The target is the magnesium and cobalt transport protein CorA, from an unclassified Paenibacillus.

Target sequence, possibly a single domain: MSELSPKERLYWLMELLIRKEIETSKFCDEFYQTYEHDLNEDLSDIEKTLFMEISHKGSRFSEFHEDHLQYPGVYVTDLDIRSLVLDSWTKLKGR

Starting antibody Fv, with its heavy (H:) and light (L:) chains each numbered sequentially: VH: EVQLVESGGGLIQPGGSLRLSCAASGLSLSNNGMSWVRQAPGKGLEWVSVLQRSGYTYYAGSVKGRFTISRDNSKNTLYLQMNSLRAEDTAVYYCARTMRFGFFDVWGQGTTVTVSS VL: DIQMTQSPSSLSASVGDRVTITCRASQSISDWLNWYQQKPGKAPKLLIYAASYLQSGVPSRFSGSGSGTDFTLTISSLQPEDFATYYCQQGYNGSDLTFGPGTKVDIK

Modelled complex:
Amino acid sequence: MSELSPKERLYWLMELLIRKEIETSKFCDEFYQTYEHDLNEDLSDIEKTLFMEISHKGSRFSEFHEDHLQYPGVYVTDLDIRSLVLDSWTKLKGR
Amino acid sequence: EVQLVESGGGLIQPGGSLRLSCAASGLSLSNNGMSWVRQAPGKGLEWVSVLQRSGYTYYAGSVKGRFTISRDNSKNTLYLQMNSLRAEDTAVYYCARTMRFGFFDVWGQGTTVTVSS
Amino acid sequence: DIQMTQSPSSLSASVGDRVTITCRASQSISDWLNWYQQKPGKAPKLLIYAASYLQSGVPSRFSGSGSGTDFTLTISSLQPEDFATYYCQQGYNGSDLTFGPGTKVDIK
């Protein structure tokens, strides 16, 4: 099995989410770990901006309806994450 | 009603080991992030460790390599294994639910650890 | 690593006073700043999350503001039960959840 670099793993996770092959909660957790703790290579300015936004917005994701009711305005939805990732993918691949 | 109850504190000599427990009711540890936060006598709050819902664990630099956070989902109980204890580990230890946004919305009452010869 | 500071370290105020406590982060943490109240011998209690959202059950005299590096907790009319130590805490780095040093509020 070939091993992905942390940067390659960030792109791979985004693709899995777009293809609906990973749950959003798992995507958010794995993207955070990879971006915040595993990454040790240079990123372009656009990569820095977009990956940071995905990592931090993903940290505000909750699949639990109760969390959204209890803490209104704090959490983001599945659609928010999926929209952000798709928009970011388009920008990253359209350069 | 959500409740967190810590136990396992006590007096221990430097270099010794203790395991703290945090029994949860009204919430499931398998669905929630959990942290240990400590407070030395007369001092401020210091975050110690988090076990994220994902299973990833993180530690403050002052305890990394000596402390291990874990859970037993069948007992709905969080643990902190503390090894190679030092005088500066003397504190009240709280367990707290850690929301994904990184805030602590539910706290236990704390258990006291005293490390002294 | 994100360093958190608070000002003042302590203050004395009278019932009815407006009290303002500030918190500063060493780098931008967006709105990922939380406030806690702690009374002697008790566990901390969450007051404000995400800079400005009031936790359920917290009196409306408490409010929070700020974004980026500078944050403020305000008590609009201090009550006898508000004498406590107040901590800010950043949640931006979810693997290093740093507290500020605390601000003690005493009755004058």

All complex structures here are predictions, and every effect on binding is judged from those models rather than measured.

Problem: Is H:Q52K predicted to be affinity-enhancing, affinity-reducing or affinity-neutral?

Solution: Affinity-enhancing in the model, so this candidate becomes the reference. In CDR-H2, lysine only grazes the target's Tyr32, as glutamine did. Elsewhere, H:Arg53 settles against the target's Phe64, and L:Ser95 loses its packing with His37. The contacts offer no clear explanation, though a positive charge may suit the acidic surface nearby.

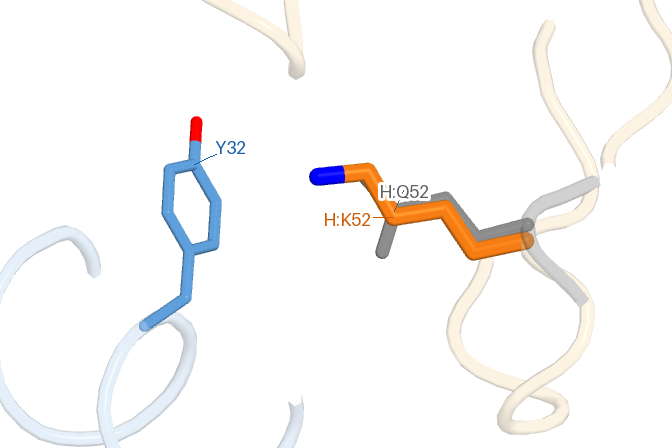
H:Q52K beside the target's Tyr32, with the old side chain gray, the new one orange and target residues blue. These views use one predicted model apiece and draw its polar contacts as dashes; the description keeps to bonds found in a majority of the models.

Problem: What happens to predicted affinity with H:F103L + L:W32Q + L:Y92T?

Solution: It falls, and the reference stays. H:Leu103 in CDR-H3 still meets the target's Tyr71, but the smaller light-chain residues give up tryptophan's contact with His56, Ser59 and Arg60, and tyrosine's with His56. L:Gln55 also loses its hydrogen bond to Tyr71. Shedding so much aromatic surface at once may be the cost.

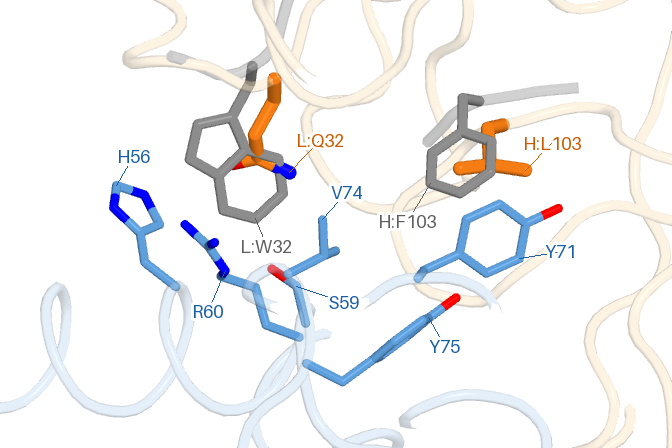
L:W32Q and H:F103L with the target's His56, Ser59, Arg60 and Tyr71.

Problem: How does H:R53S alter the modelled interaction?

Solution: It enhances it, giving a new reference. The CDR-H2 arginine had a hydrogen bond to the target's Ser25, a salt bridge to Glu63 and contact with Phe64, while serine has no stable partner. However, L:Asp31 now forms a salt bridge with Arg60, and H:Tyr58 leans against Gln33. Perhaps removing the long side chain lets the antibody seat better.

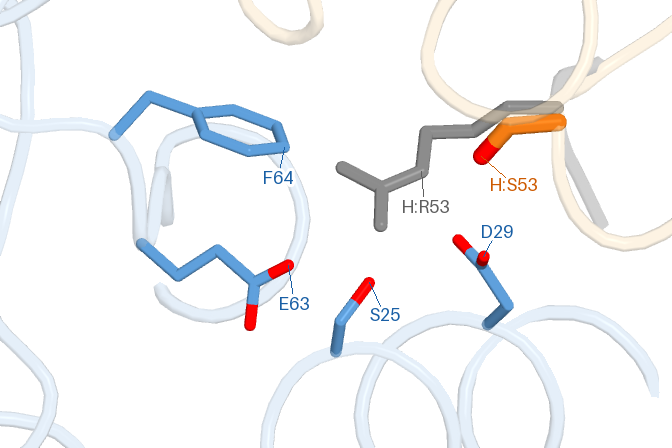
H:R53S near the target's Ser25, Asp29, Glu63 and Phe64.

Problem: Good or bad for predicted binding: H:Y58F + L:N93R + L:S95G?

Solution: Very bad, so none is kept. L:Arg93 in CDR-L3 gains a salt bridge to the target's Glu36. The other mutations each remove a hydroxyl, costing H:Tyr58's hydrogen bond to Gln33 and L:Ser95's side-chain bonds to the target's Tyr32 and His37. The new charge pair apparently cannot replace that polar network.

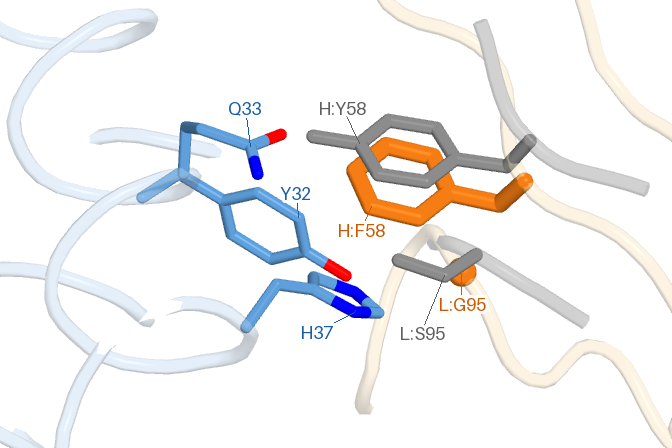
H:Y58F and L:S95G with the target's Tyr32, Gln33 and His37.

Problem: What is the call on L:W32Y: keep, cut or indifferent?

Solution: Indifferent; predicted binding is about flat and the reference stays. In CDR-L1, tyrosine holds on to the target's Arg60 and exchanges tryptophan's packing against His56 and Ser59 for a hydrogen bond to the His56 backbone. It looks like an even trade.

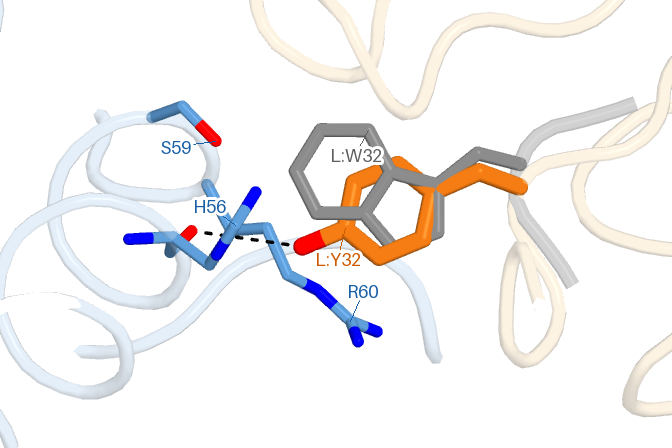
L:W32Y beside the target's His56, Ser59 and Arg60.

Problem: How does H:F101A + L:W32Y + L:S95F change recognition of the target?

Solution: Predicted recognition worsens sharply, and the candidate is dropped. Alanine in CDR-H3 hardly reaches the target's Arg60 and Val74, where phenylalanine rested. L:Phe95 lies against the target's Tyr32, Glu36 and His37 but loses serine's hydrogen bonds. Since L:W32Y was neutral alone, suspicion falls on the other mutations.

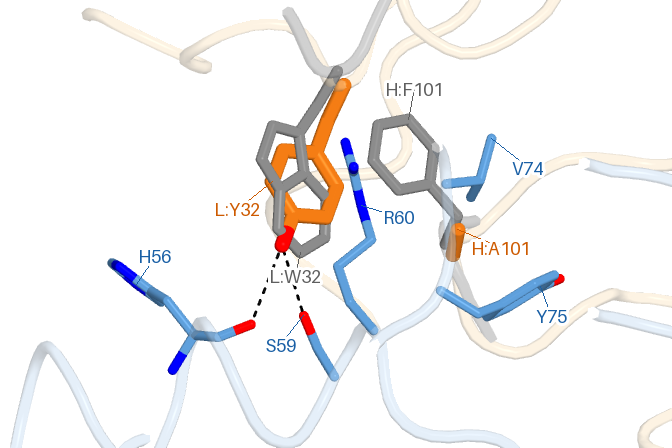
L:W32Y and H:F101A with the target's His56, Ser59, Arg60 and Val74.

Problem: Does H:N31I + H:F101P + L:W32Y enhance, reduce or preserve affinity?

Solution: It enhances predicted affinity, and all three mutations enter the reference. H:Ile31 in CDR-H1 offers the target's Phe64 a hydrophobic partner in place of asparagine. H:Pro101 fits against Ser59 and Arg60, and L:Tyr32 again bonds to the His56 backbone. H:Arg100 gains a backbone hydrogen bond to Tyr75, H:Phe103 reaches Val74, and L:Tyr53 reaches Pro72. Proline may be shaping CDR-H3 favorably, but no single mutation can take the credit.

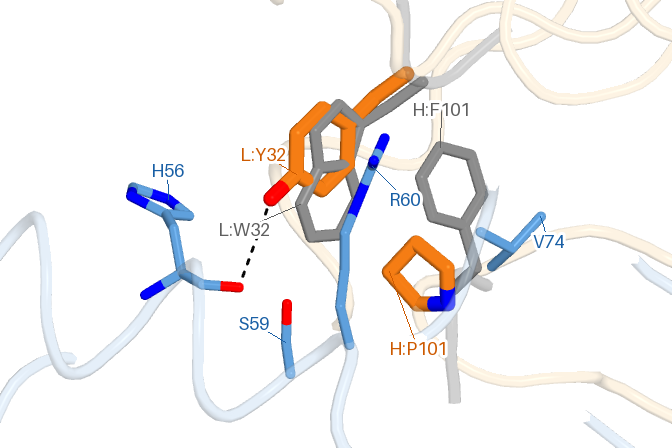
H:F101P and L:W32Y with the target's His56, Ser59, Arg60 and Val74.

Problem: Where does predicted affinity go with H:Y58D + H:R100M + L:Y49G?

Solution: Far down, so the reference stands. H:Asp58 bonds to the target's His37 but loses Gln33. H:Met100 finds packing around Ser59, Arg60 and Tyr75 while giving up arginine's salt bridge to Asp29. Glycine at framework position L:49 abandons Tyr71 and Val74, and H:Tyr56 slips off Glu30. Any of these losses could contribute.

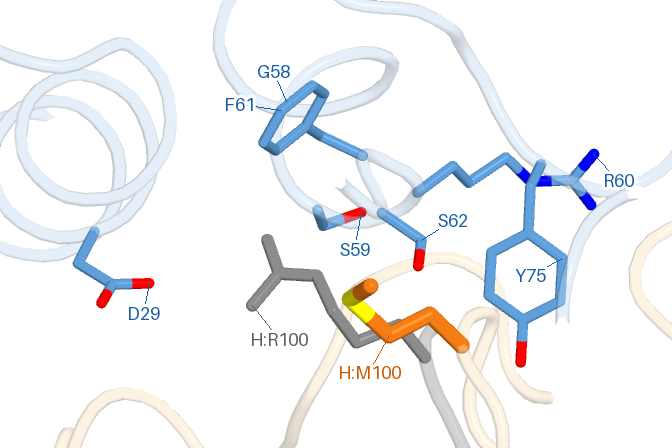
H:R100M among the target's Asp29, Ser59, Arg60 and Tyr75.

Problem: What does H:K52R do to the modelled interaction?

Solution: It leaves it essentially unaltered, and lysine stays. Lysine only brushes the target's Tyr32, and arginine makes no lasting contact. Both are positive, which fits the idea that charge matters more here than a particular contact.

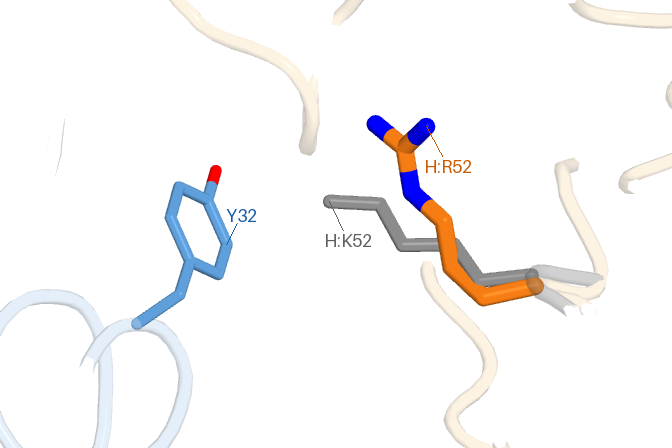
H:K52R near the target's Tyr32.

Problem: Is H:I31N + L:Y32F + L:Y53K good or bad for binding?

Solution: Bad, by prediction, and it is set aside. H:Asn31 still touches the target's Phe64 but is more polar. L:Phe32 lacks the hydroxyl to bond with the His56 backbone. L:Lys53 in CDR-L2 keeps Gly73 but loses Pro72, and H:Phe103 leaves Val74. Small losses may be adding up.

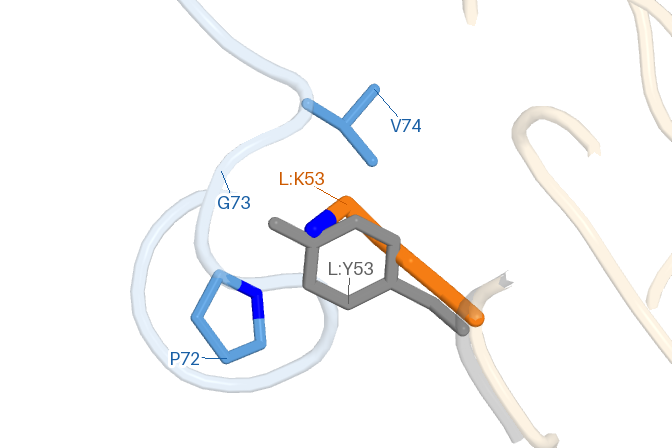
L:Y53K beside the target's Pro72, Gly73 and Val74.

Problem: Keep, cut or indifferent: L:Y32Q?

Solution: Indifferent; modelled binding hardly moves, and tyrosine remains. Glutamine loses both the bond to the target's His56 backbone and the contact with Arg60. Those interactions evidently contribute less than their appearance suggests.

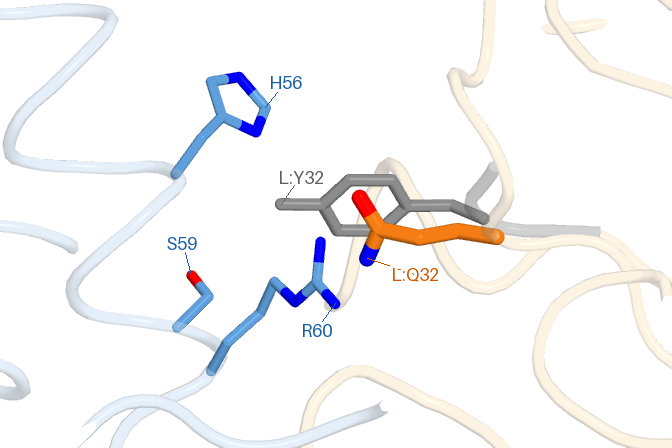
L:Y32Q with the target's His56, Ser59 and Arg60.

Problem: How does L:Y53L affect recognition?

Solution: Predicted recognition is about the same, so the reference holds. Leucine still covers the target's Gly73, although contact with Pro72 goes, as does H:Phe103's with Val74. This position seems not to require a ring.

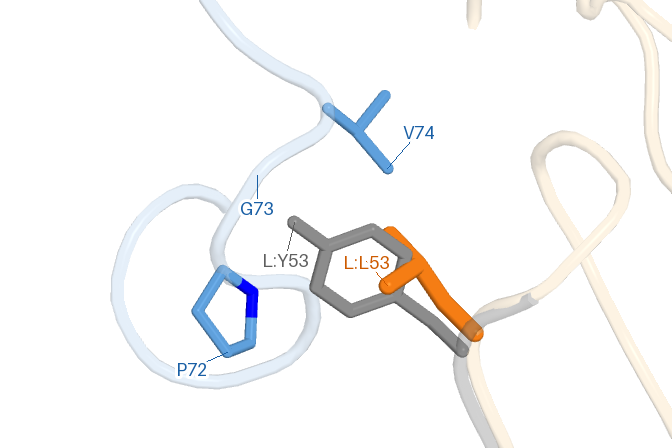
L:Y53L beside the target's Pro72, Gly73 and Val74.

Problem: Which category fits H:D105Y: affinity-enhancing, affinity-reducing or affinity-neutral?

Solution: Strongly affinity-reducing in the model, so aspartate stays. This CDR-H3 residue hydrogen-bonds to the target's Tyr71, whereas tyrosine touches Tyr71 but bonds to Gln70. New contacts appear, including a salt bridge from H:Arg97 to Asp67, but H:Pro101 loses Arg60, H:Phe103 loses Val74 and H:Tyr58 loses His37. The bulky ring probably disturbs the wider fit.

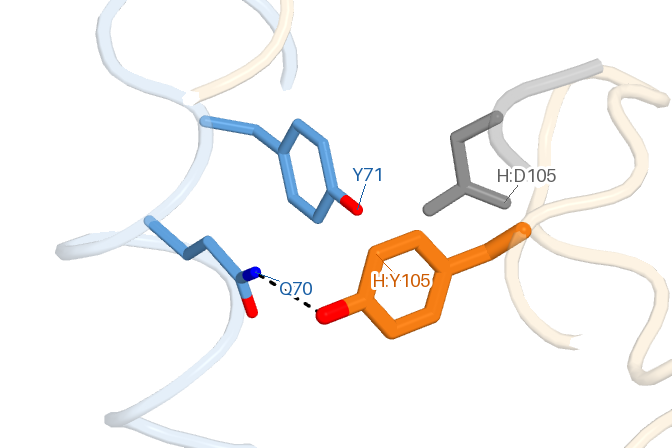
H:D105Y with the target's Gln70 and Tyr71.

Problem: What happens to affinity when H:K52R + L:Y32F + L:Y49N is introduced?

Solution: Predicted affinity falls steeply, and the reference is retained. H:Arg52 now forms a salt bridge with the target's Asp29, while L:Phe32 loses the His56 bond. L:Asn49 scarcely reaches Tyr71 and Val74, and L:Gln55's bond to Tyr71 disappears. H:K52R was neutral alone and L:32 tolerates even glutamine, so losing L:Tyr49 is the likeliest cause.

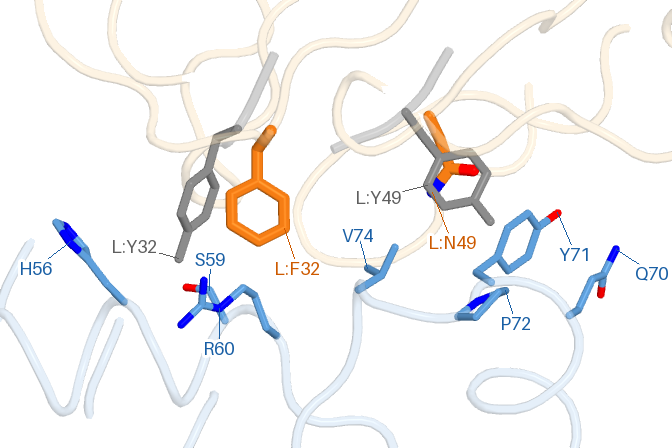
L:Y49N and L:Y32F with the target's His56, Arg60, Tyr71 and Val74.

Problem: How does H:Y56Q alter the interaction with the target?

Solution: The modelled interaction is greatly diminished, so tyrosine stays. In CDR-H2, it hydrogen-bonds to the target's Glu30 and lies across Glu30 and Gln33. Glutamine turns to Asp29 and its backbone instead. The ring and hydroxyl together seem to suit this helix in a way a flexible amide cannot.

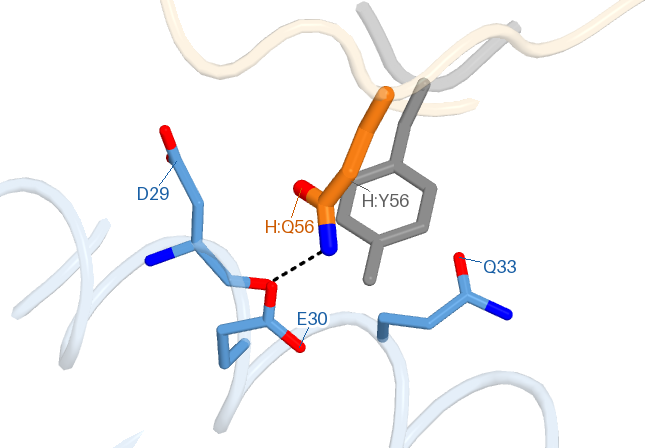
H:Y56Q beside the target's Asp29, Glu30 and Gln33.

Problem: Good or bad for predicted binding: H:K52L + L:Y92W + L:S95Y?

Solution: Very bad, and the reference is unchanged. H:Leu52 removes a positive charge near the target's Asp29, while L:Trp92 keeps contact with His56. L:Tyr95 retains the backbone bond to the target's Tyr32 but loses serine's side-chain bonds to it and His37. Neighboring L:Gly94 loses its own backbone bond, suggesting that the added bulk displaces CDR-L3.

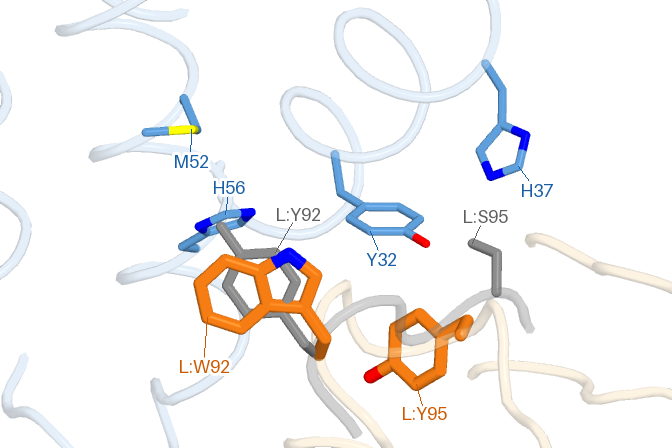
L:S95Y and L:Y92W with the target's Tyr32, His37, Met52 and His56.

The best design carries H:N31I + H:Q52K + H:R53S + H:F101P + L:W32Y. It is predicted to bind far better than the start, with a confidently modelled interface.

Final sequence: VH: EVQLVESGGGLIQPGGSLRLSCAASGLSLSINGMSWVRQAPGKGLEWVSVLKSSGYTYYAGSVKGRFTISRDNSKNTLYLQMNSLRAEDTAVYYCARTMRPGFFDVWGQGTTVTVSS VL: DIQMTQSPSSLSASVGDRVTITCRASQSISDYLNWYQQKPGKAPKLLIYAASYLQSGVPSRFSGSGSGTDFTLTISSLQPEDFATYYCQQGYNGSDLTFGPGTKVDIK

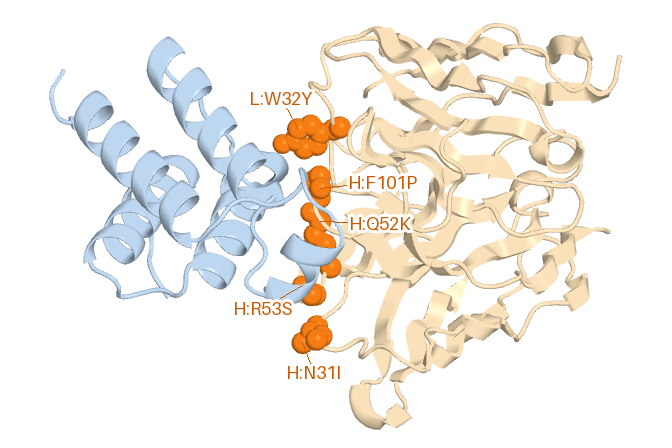
The final complex, with the target pale blue, the binder pale orange and side chains that differ from the start as orange spheres.

So what does this target want? Along its helix from Asp29 to His37, the predictions favor polar partners: H:Tyr56 for Glu30, H:Tyr58 for Gln33, H:Arg100 for Asp29, and a small L:Ser95 for the target's Tyr32 and His37. Around the loop bearing Tyr71 and Val74, they favor aromatic cover from L:Tyr49 and H:Phe103, with a compact hydrogen-bond acceptor at H:105. The evidence is firmest for H:Tyr56 and H:Asp105, as the others changed only in combinations.

The models also prefer a positive residue at H:52, serine over arginine at H:53, and H:Ile31 against Phe64 together with H:Pro101 against Ser59 and Arg60. L:32 and L:53 have room for variation. The predictions argue against removing the hydroxyls that face the helix, shrinking L:Tyr49, or putting bulky rings at L:95 or H:105, even when new contacts appear in exchange.